# Substitutions in a minibinder against a proteasome assembly chaperone

The target is a proteasome assembly chaperone family protein from Candidatus Bathyarchaeota archaeon.

Target sequence: MSLKFSEKTVTIEEKTLHGSICELENAVLAFFWVGEKPKLGGLSVTLPDRSSSQLLGDRGEMLSRMIGERIASGFDKIALVSTNLPMGFEGKPVLGLLNELLNDGKE

Starting binder sequence: HKELTKDEVFAKELVEFAKLAEKVVEEDTEENRKELEEFLERVEKGETEAGKYYDGKQFAEVMRFLFELMQ

Predicted starting complex, target first:
């Protein structure tokens, strides 16, 4: 597999939240899911000018866009973001995990 | 007149991919799979508009990865 992901997890109330990020030459891929098997939830694309569109699904659009805007701005690349979270799952842990992924190796 | 930016071309082709992939997920037929596969092959070979700006092999690899996660 030529795609290389940086991955982190956090366990919250016996649920495991996974986050992974892969930087390409022209885009950044980021996936967040709860559970053992990665699966797409909502999928959004954000351009470097911060315009964004939901490509698949309609749940978690606000969170996916927030993540996408941060990634696209920080990398100056297209951000492709998927969140597959149970209904009612809080977004704060997801943003926290994103911060850990983005700061990896910084310290 | 208007020309699409390289970023807009990338997004446009992801929209096309998503439409084709959703058809296969909703109704898994040989025809729907053929339409998706033919598009992915064109992307991989750099024969779509994105081929002017992006490595088609990597772009198609991203699309195939997304499709695997959709199933």
């Amino acid at each position: 597999m030529s795609l290389k992901f940086s991955e982190k997890t956090v366990t919250i109330e016996e649920k495991t939240l996974h986050g992974s990020i892969c930087e390409l030459e022209n885009a950044v891929l980021a996936f967040f899911w709860v559970g053992e098997k990665p699966k797409l939830g909502g999928l959004s694309v954000t351009l470097p000018d911060r315009s964004s569109s939901q490509l698949l699904g309609d749940r978690g659009e606000m969170l996916s866009r927030m993540i996408g805007e941060r990634i696209a701005s920080g990398f100056d690349k297209i951000a492709l973001v998927s969140t597959n979270l149970p209904m009612g799952f809080e977004g704060k842990p997801v943003l926290g995990l994103l911060n850990e992924l983005l700061n990896d190796g910084k310290e | 007149h208007k020309e699409l930016t390289k970023d807009e071309v990338f997004a446009k082709e992801l929209v096309e991919f998503a439409k084709l992939a959703e058809k296969v997920v909703e109704e898994d037929t040989e025809e729907n799979r053929k339409e998706l596969e033919e598009f992915l092959e064109r992307v991989e070979k750099g024969e779509t508009e994105a081929g002017k700006y992006y490595d088609g092999k990597q772009f198609a690899e991203v699309m195939r990865f997304l499709f695997e996660l959709m199933q």

Every structure and binding outcome here comes from computation rather than measurement.

## E22K

Problem: With the starting binder as the parent sequence, does E22K disrupt association with the target?

Solution: No, predicted association is essentially unaffected. E22, in the binder's first helix, rests against target L56, while lysine makes no lasting contact. Neither that contact nor the negative charge seems essential here. The parent sequence stays.

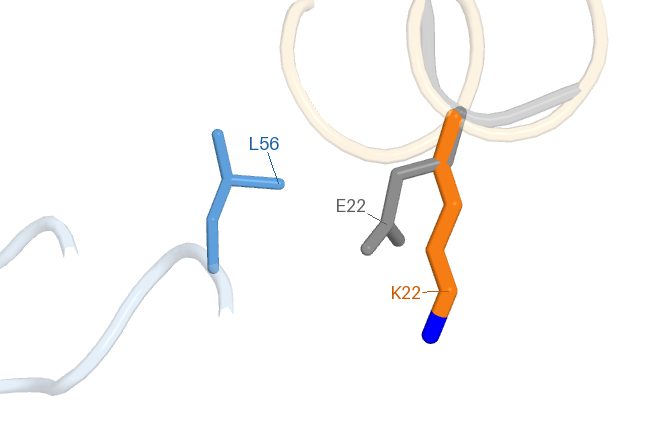
E22K beside target L56, with the old side chain in gray, the new one in orange and the target in blue. Each close-up shows one of several predicted models, with close polar atoms joined by dashes; the description keeps to bonds found in a majority of the models.

## F65W and M70I

Problem: Judge the mutant with F65W and M70I: does binding to the target drop?

Solution: Yes, predicted binding drops, and neither substitution is kept. In the binder's fourth helix, F65 lies against target L3, F5 and F31, and M70 against target L40 and L56. The mutant cannot be placed reliably. Bulkier tryptophan or branched isoleucine may fit this hydrophobic surface poorly, but their effects cannot be separated.

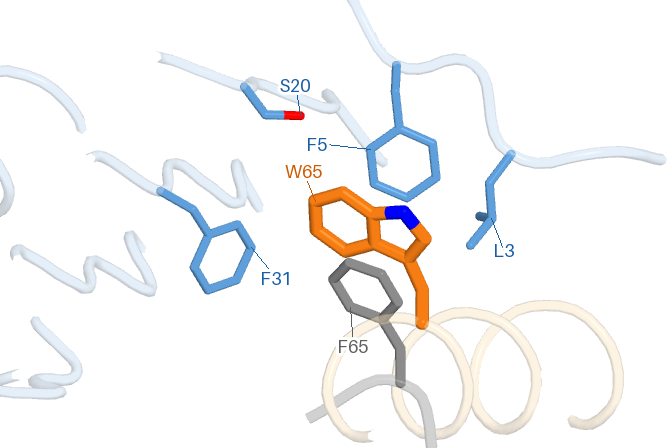
F65W with target L3, F5, S20 and F31.

## E61R and L66D

Problem: Is there any binding benefit from E61R with L66D?

Solution: None. The pair is a predicted liability and is discarded. Binder E61 hydrogen bonds to the backbone of target S2 and L3, while binder L66 sits among target F31, L40, L43 and L80. The mutant's position is uncertain, but burying aspartate there would probably be costly, and arginine may not reproduce glutamate's hydrogen bonds.

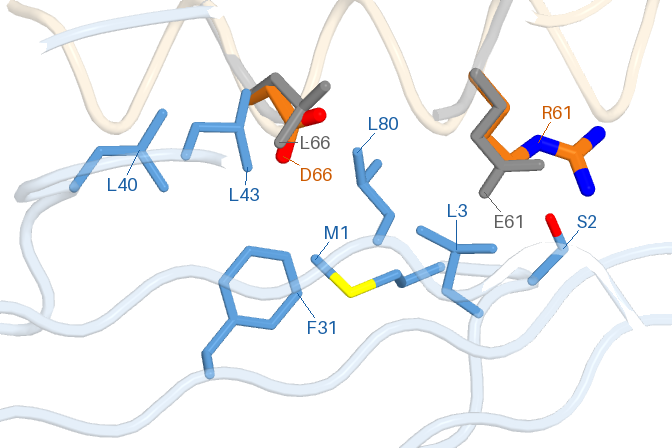
L66D and E61R overlaid on the parent's pose, with target M1, S2, L3, F31, L40, L43 and L80.

## E41D and Y53L

Problem: Do E41D and Y53L disrupt the binder's association with the target?

Solution: No, predicted association is promoted, and this mutant becomes the parent sequence. The two positions, in the second and third helices, have no stable target contact before or after. Elsewhere, binder F10 gains target N26 and A27, binder V62 gains target L3, and binder D7 loses target L47. The helices may settle differently, though neither substitution can be credited alone.

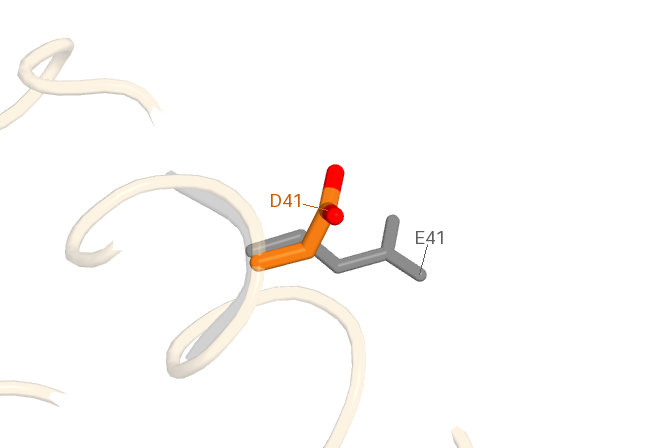
E41D, with no target residue near enough to draw.

## K2R and F17W

Problem: Does binding drop in the mutant carrying K2R and F17W?

Solution: No, predicted binding climbs, and both substitutions join the parent sequence. In the first helix, W17 reaches target L43 and L56, where F17 has no consistent contact. Binder D7 regains target L47, and binder L14 meets target V45. Binder position 2, in a loop, stays off the interface. The larger ring covering two leucines is the likelier explanation, although it is not tested alone.

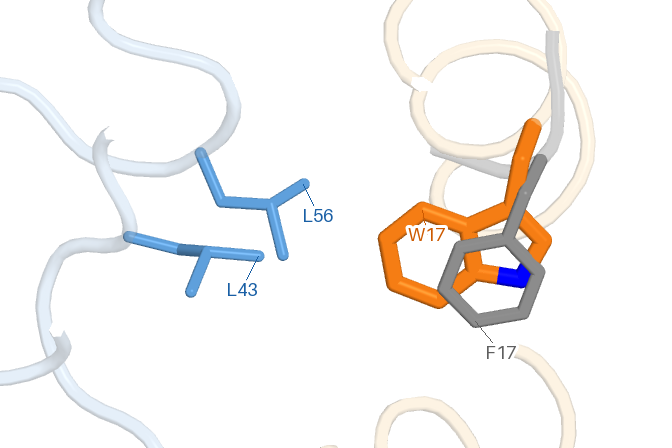
F17W with target L43 and L56.

## A18Y and Q58M

Problem: Do A18Y and Q58M bring any binding benefit?

Solution: None. They are a large predicted liability and are rejected. Binder A18 lies against target L55 and L56, and binder Q58 against target L24. No dependable arrangement emerges for the mutant. Tyrosine may be too large for alanine's space, though Q58M could also contribute.

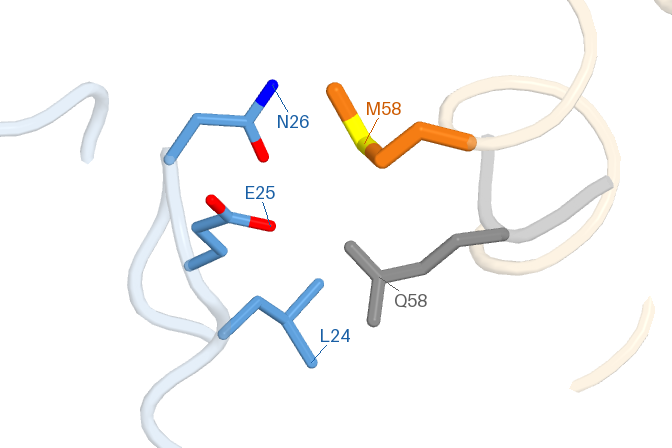
Q58M with target L24, E25 and N26.

## D7L and Q58F

Problem: Do D7L and Q58F disrupt association with the target?

Solution: Yes, predicted association is severely disrupted, so the parent sequence stands. Binder D7 touches target L47, P48 and I78, and binder Q58 touches target L24. These nonpolar neighbors might seem to invite hydrophobic replacements, yet the mutant has no reliable placement. Shape or partial exposure to water may favor the original polar residues.

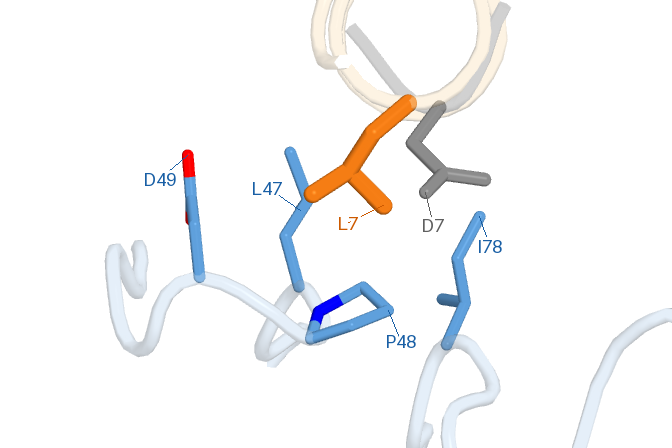
D7L overlaid on the parent's pose, with target L47, P48, D49 and I78.

## L66M

Problem: Judge the L66M mutant: does binding to the target drop?

Solution: No, modelled binding climbs, and L66M enters the parent sequence. Methionine keeps leucine's contacts with target F31, L40 and L43 and also reaches target L80. Nearby, binder L69 trades target F31 for K39. A longer, flexible, unbranched side chain plausibly fills this hydrophobic patch better.

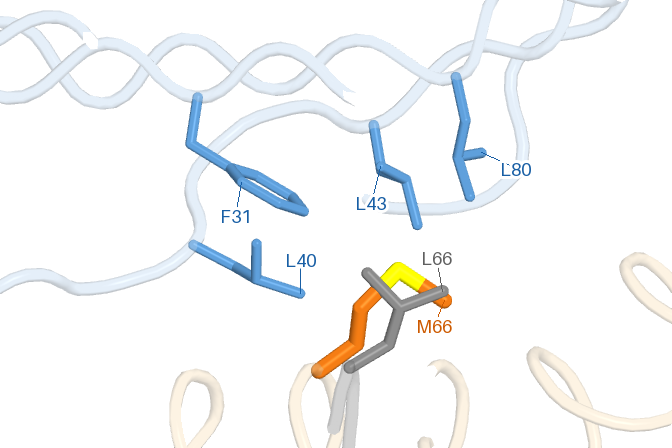
L66M with target F31, L40, L43 and L80.

## A11K and F65H

Problem: Is there any binding benefit from A11K with F65H?

Solution: No predicted benefit, and no real harm, so the parent sequence stays. Binder K11 keeps alanine's contact with target V45, adds target L47 and hydrogen bonds to target S53. Binder H65 touches target L3 and F5, whereas F65 covers target M1, F5 and F31. A gain at one position may offset a loss at the other.

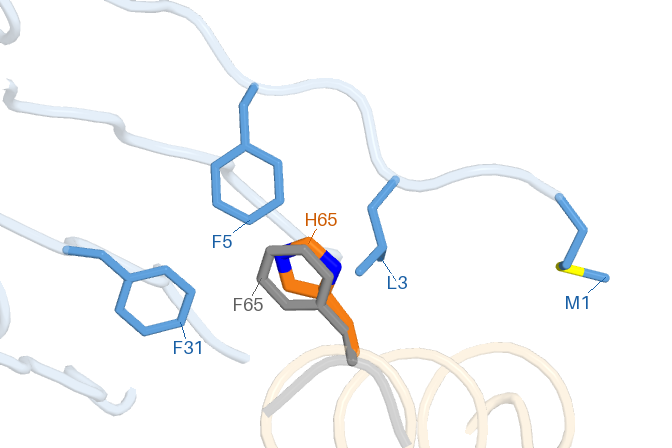
F65H with target M1, L3, F5 and F31.

## F10W and V62R

Problem: Do F10W and V62R disrupt the binder's association with the target?

Solution: Yes, modelled association is badly disrupted, and both are discarded. Binder F10 leans on target I78, and binder V62 on target L3 and L29. Where the mutant would sit is unclear. Long, charged arginine seems ill suited to valine's place between leucines, and tryptophan may add crowding.

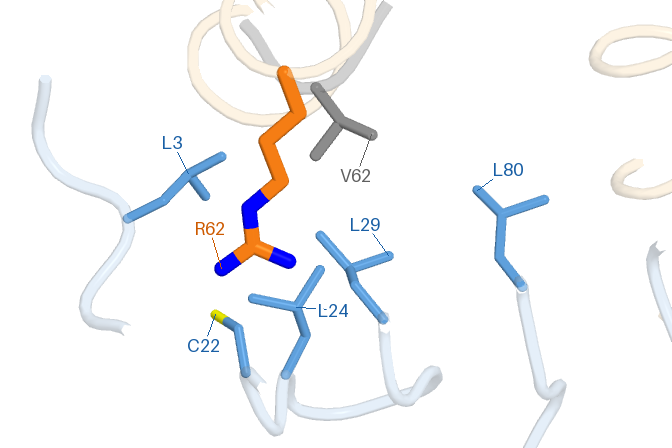
V62R overlaid on the parent's pose, with target L3, C22, L24, L29 and L80.

## F59I

Problem: Does binding to the target drop with F59I?

Solution: No, predicted binding holds about steady, and the parent sequence is retained. F59, in the fourth helix, has no persistent target contact, and isoleucine only grazes target N26. Some contacts shift elsewhere, but this position appears peripheral enough to accept a smaller hydrophobic residue.

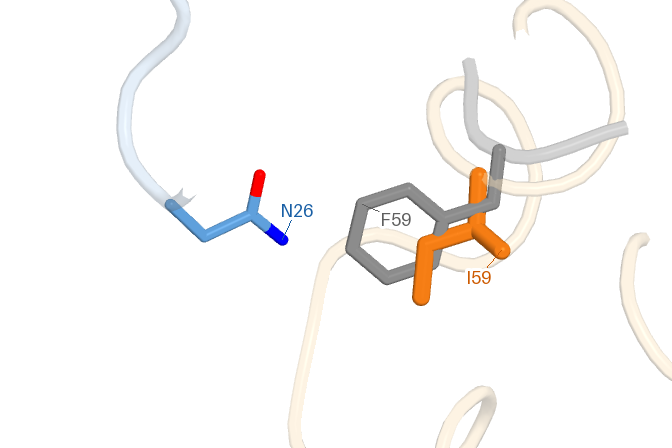
F59I with target N26.

## D7E and L69M

Problem: Does any binding benefit come from D7E and L69M?

Solution: None. The pair is a major predicted liability and is not kept. Binder E7 retains target P48 and I78 but loses target L47. Binder M69 preserves leucine's contacts with target P38, K39 and L40, including the backbone hydrogen bond to L40, and adds target F31. These modest changes do not explain so large a decline.

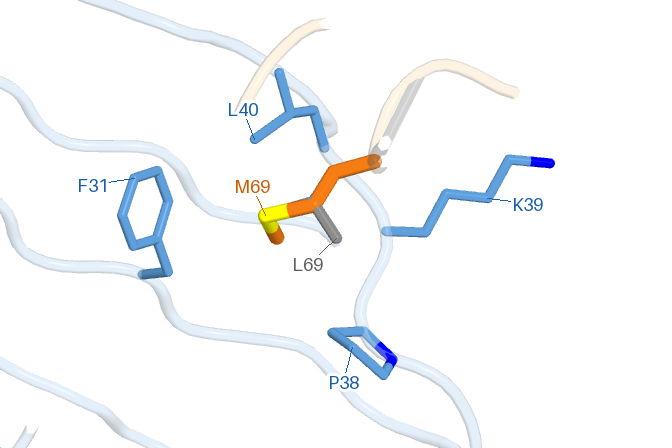
L69M with target F31, P38, K39 and L40.

## A11K and E22K

Problem: Do A11K and E22K disrupt association with the target?

Solution: No, computed association is about the same, and the parent sequence stays. Binder K11 again adds target L47 and a hydrogen bond to target S53, while K22 keeps glutamate's contact with target L56. However, binder L14, V15 and A18 lose target V45, L55 and L56, respectively. Gains and losses along the first helix may cancel.

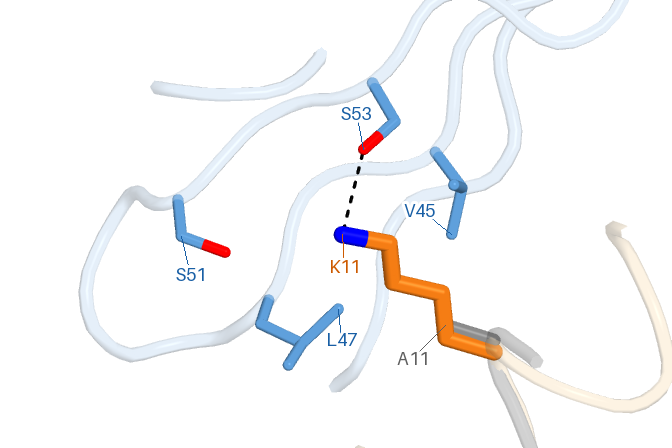
A11K with target V45, L47, S51 and S53.

## F65H

Problem: Judge F65H on its own: does binding drop?

Solution: Yes, predicted binding drops, so binder F65 stays. Histidine keeps target F5 and gains L3 but gives up M1 and F31. Its smaller, more polar ring probably covers this hydrophobic patch less well. The result suggests that A11K compensates when the two appear together.

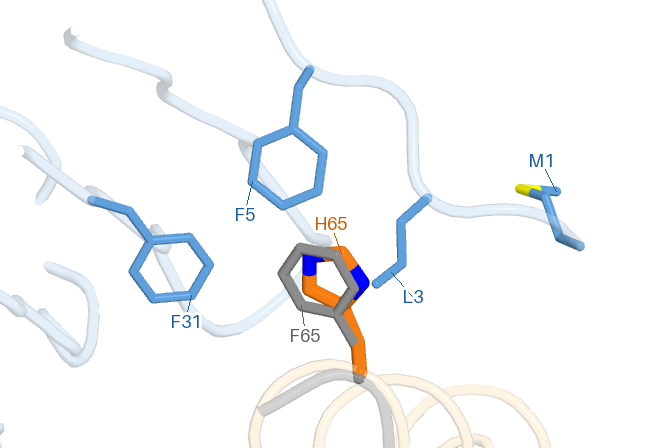
F65H with target M1, L3, F5 and F31.

## W17F and L53Y

Problem: Is there any binding benefit from W17F with L53Y?

Solution: None. Restoring these starting residues is a large predicted liability, and the parent sequence stands. Binder F17 loses tryptophan's contacts with target L43 and L56, binder L14 loses target V45, and binder V15 and A18 lose target L55. Binder position 53 remains off the interface. This points to W17 supporting the first helix, although an indirect effect of L53Y is possible.

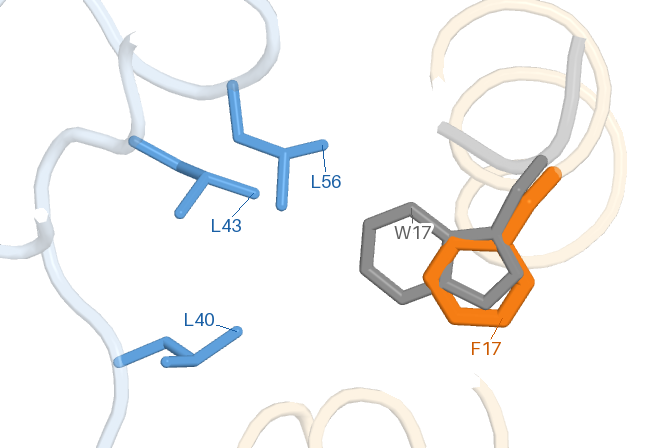
W17F with target L40, L43 and L56.

## A18M

Problem: Does A18M disrupt the binder's association with the target?

Solution: Yes, predicted association is severely disrupted, and alanine stays. Binder A18 fits against target L55 and L56, whereas the mutant yields no trustworthy complex. Together with the mutant containing A18Y, this suggests that the helix lies too close to the target here for a large side chain.

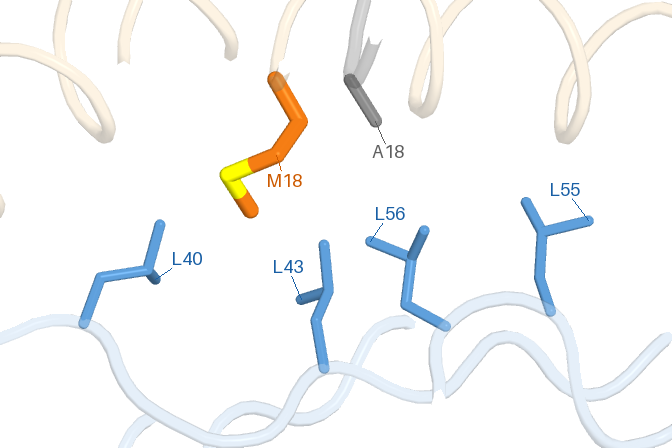
A18M with target L40, L43, L55 and L56.

## E22K and F65H

Problem: Does binding drop when E22K accompanies F65H?

Solution: Yes, computed binding drops sharply, and neither is kept. Binder position 22 still touches target L56, while H65 again exchanges target M1 and F31 for L3. The contacts do not explain why the decline exceeds that of F65H alone. E22K, tolerated in other mutants, may matter more once another site is compromised.

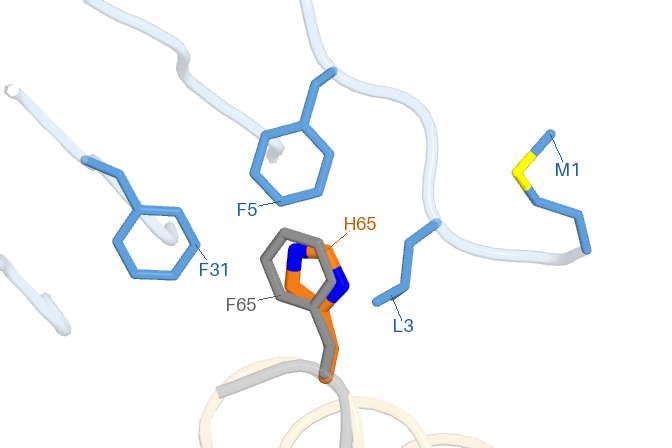
F65H with target M1, L3, F5 and F31.

## V62A and M66F

Problem: Do V62A and M66F offer any binding benefit?

Solution: None. They are a severe predicted liability and are discarded. Binder V62 meets target L3 and L29, and binder M66 meets target F31, L40, L43 and L80. The mutant cannot be positioned with confidence. Alanine may leave a gap, or rigid phenylalanine may clash where methionine can bend.

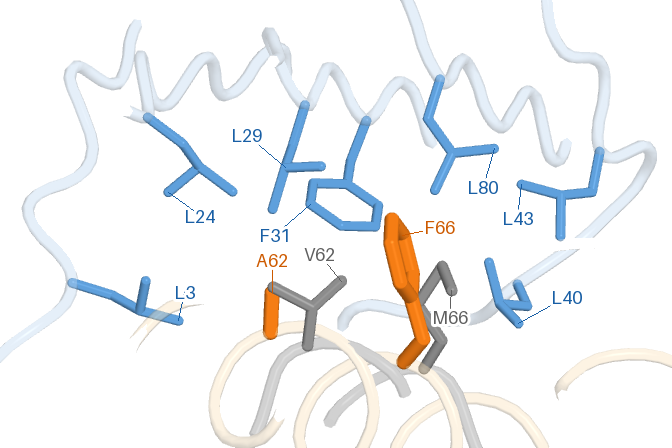
M66F and V62A with target L3, L24, L29, F31, L40, L43 and L80.

## V9I and A11K

Problem: Do V9I and A11K disrupt association with the target?

Solution: No, predicted association is largely unaffected, and the parent sequence stays. Binder position 9 has no regular target contact with either residue. Binder K11 again adds target L47 and S53, while binder L14 loses target V45 and binder V15 loses target L55. The trade appears roughly even.

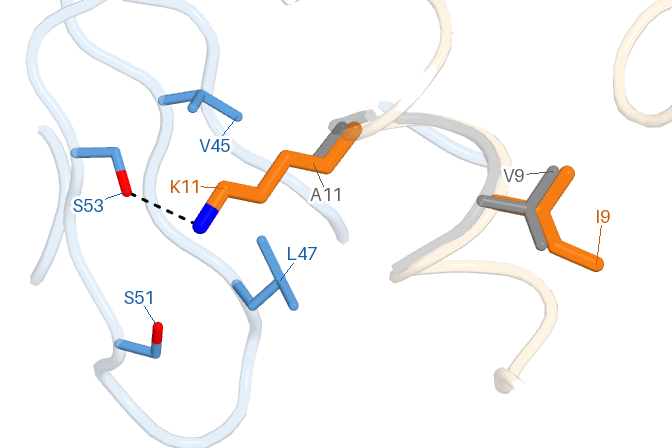
A11K and V9I with target V45, L47, S51 and S53.

## The resulting design

The best design carries K2R, F17W, E41D, Y53L and L66M. Its predicted binding is far better than that of the starting binder, and its interface is modelled with confidence.

Final binder sequence: HRELTKDEVFAKELVEWAKLAEKVVEEDTEENRKELEEFLDRVEKGETEAGKLYDGKQFAEVMRFMFELMQ

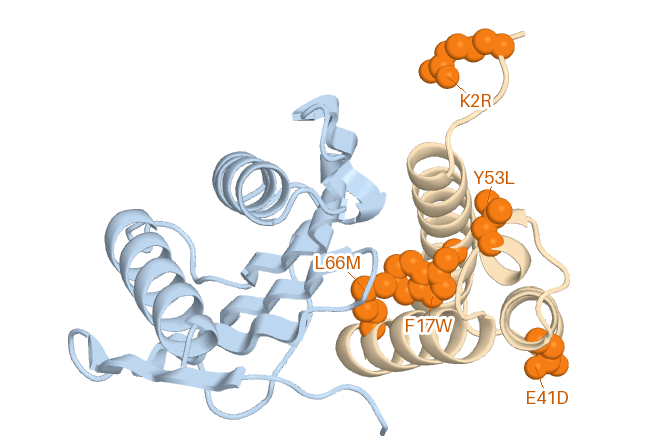
The final complex, with the target in pale blue, the binder in pale orange and side chains that differ from the start as orange spheres.

## What this target wants from a binder

The predictions favor two helices fitted closely to a mostly hydrophobic surface. On the binder's first helix, they favor a large aromatic, W17, over target L43 and L56, next to a small A18 against target L55 and L56. Binder F10, L14 and V15 extend the nonpolar face, and D7 sits by target L47, P48 and I78.

On the fourth helix, they favor flexible M66 among target F31, L40, L43 and L80, a nonpolar F65 ring against target M1, F5 and F31, and compact V62 by target L3 and L29. Binder E61 hydrogen bonds to target S2, binder L69 forms a backbone hydrogen bond with target L40, and binder M70 covers target L40 and L56.

Single substitutions argue most directly against bulk at binder position 18 and histidine at 65. Evidence from pairs, which is less certain, discourages charge at 62 or 66, larger rings at 65 or 66, and hydrophobic replacements at 7 and 58. Even the conservative pair D7E and L69M fares badly. Positions 9, 11 and 59 tolerate the changes tried, while tolerance at 22 depends on context. Overall, the predictions reward hydrophobic side chains whose size and shape match their site.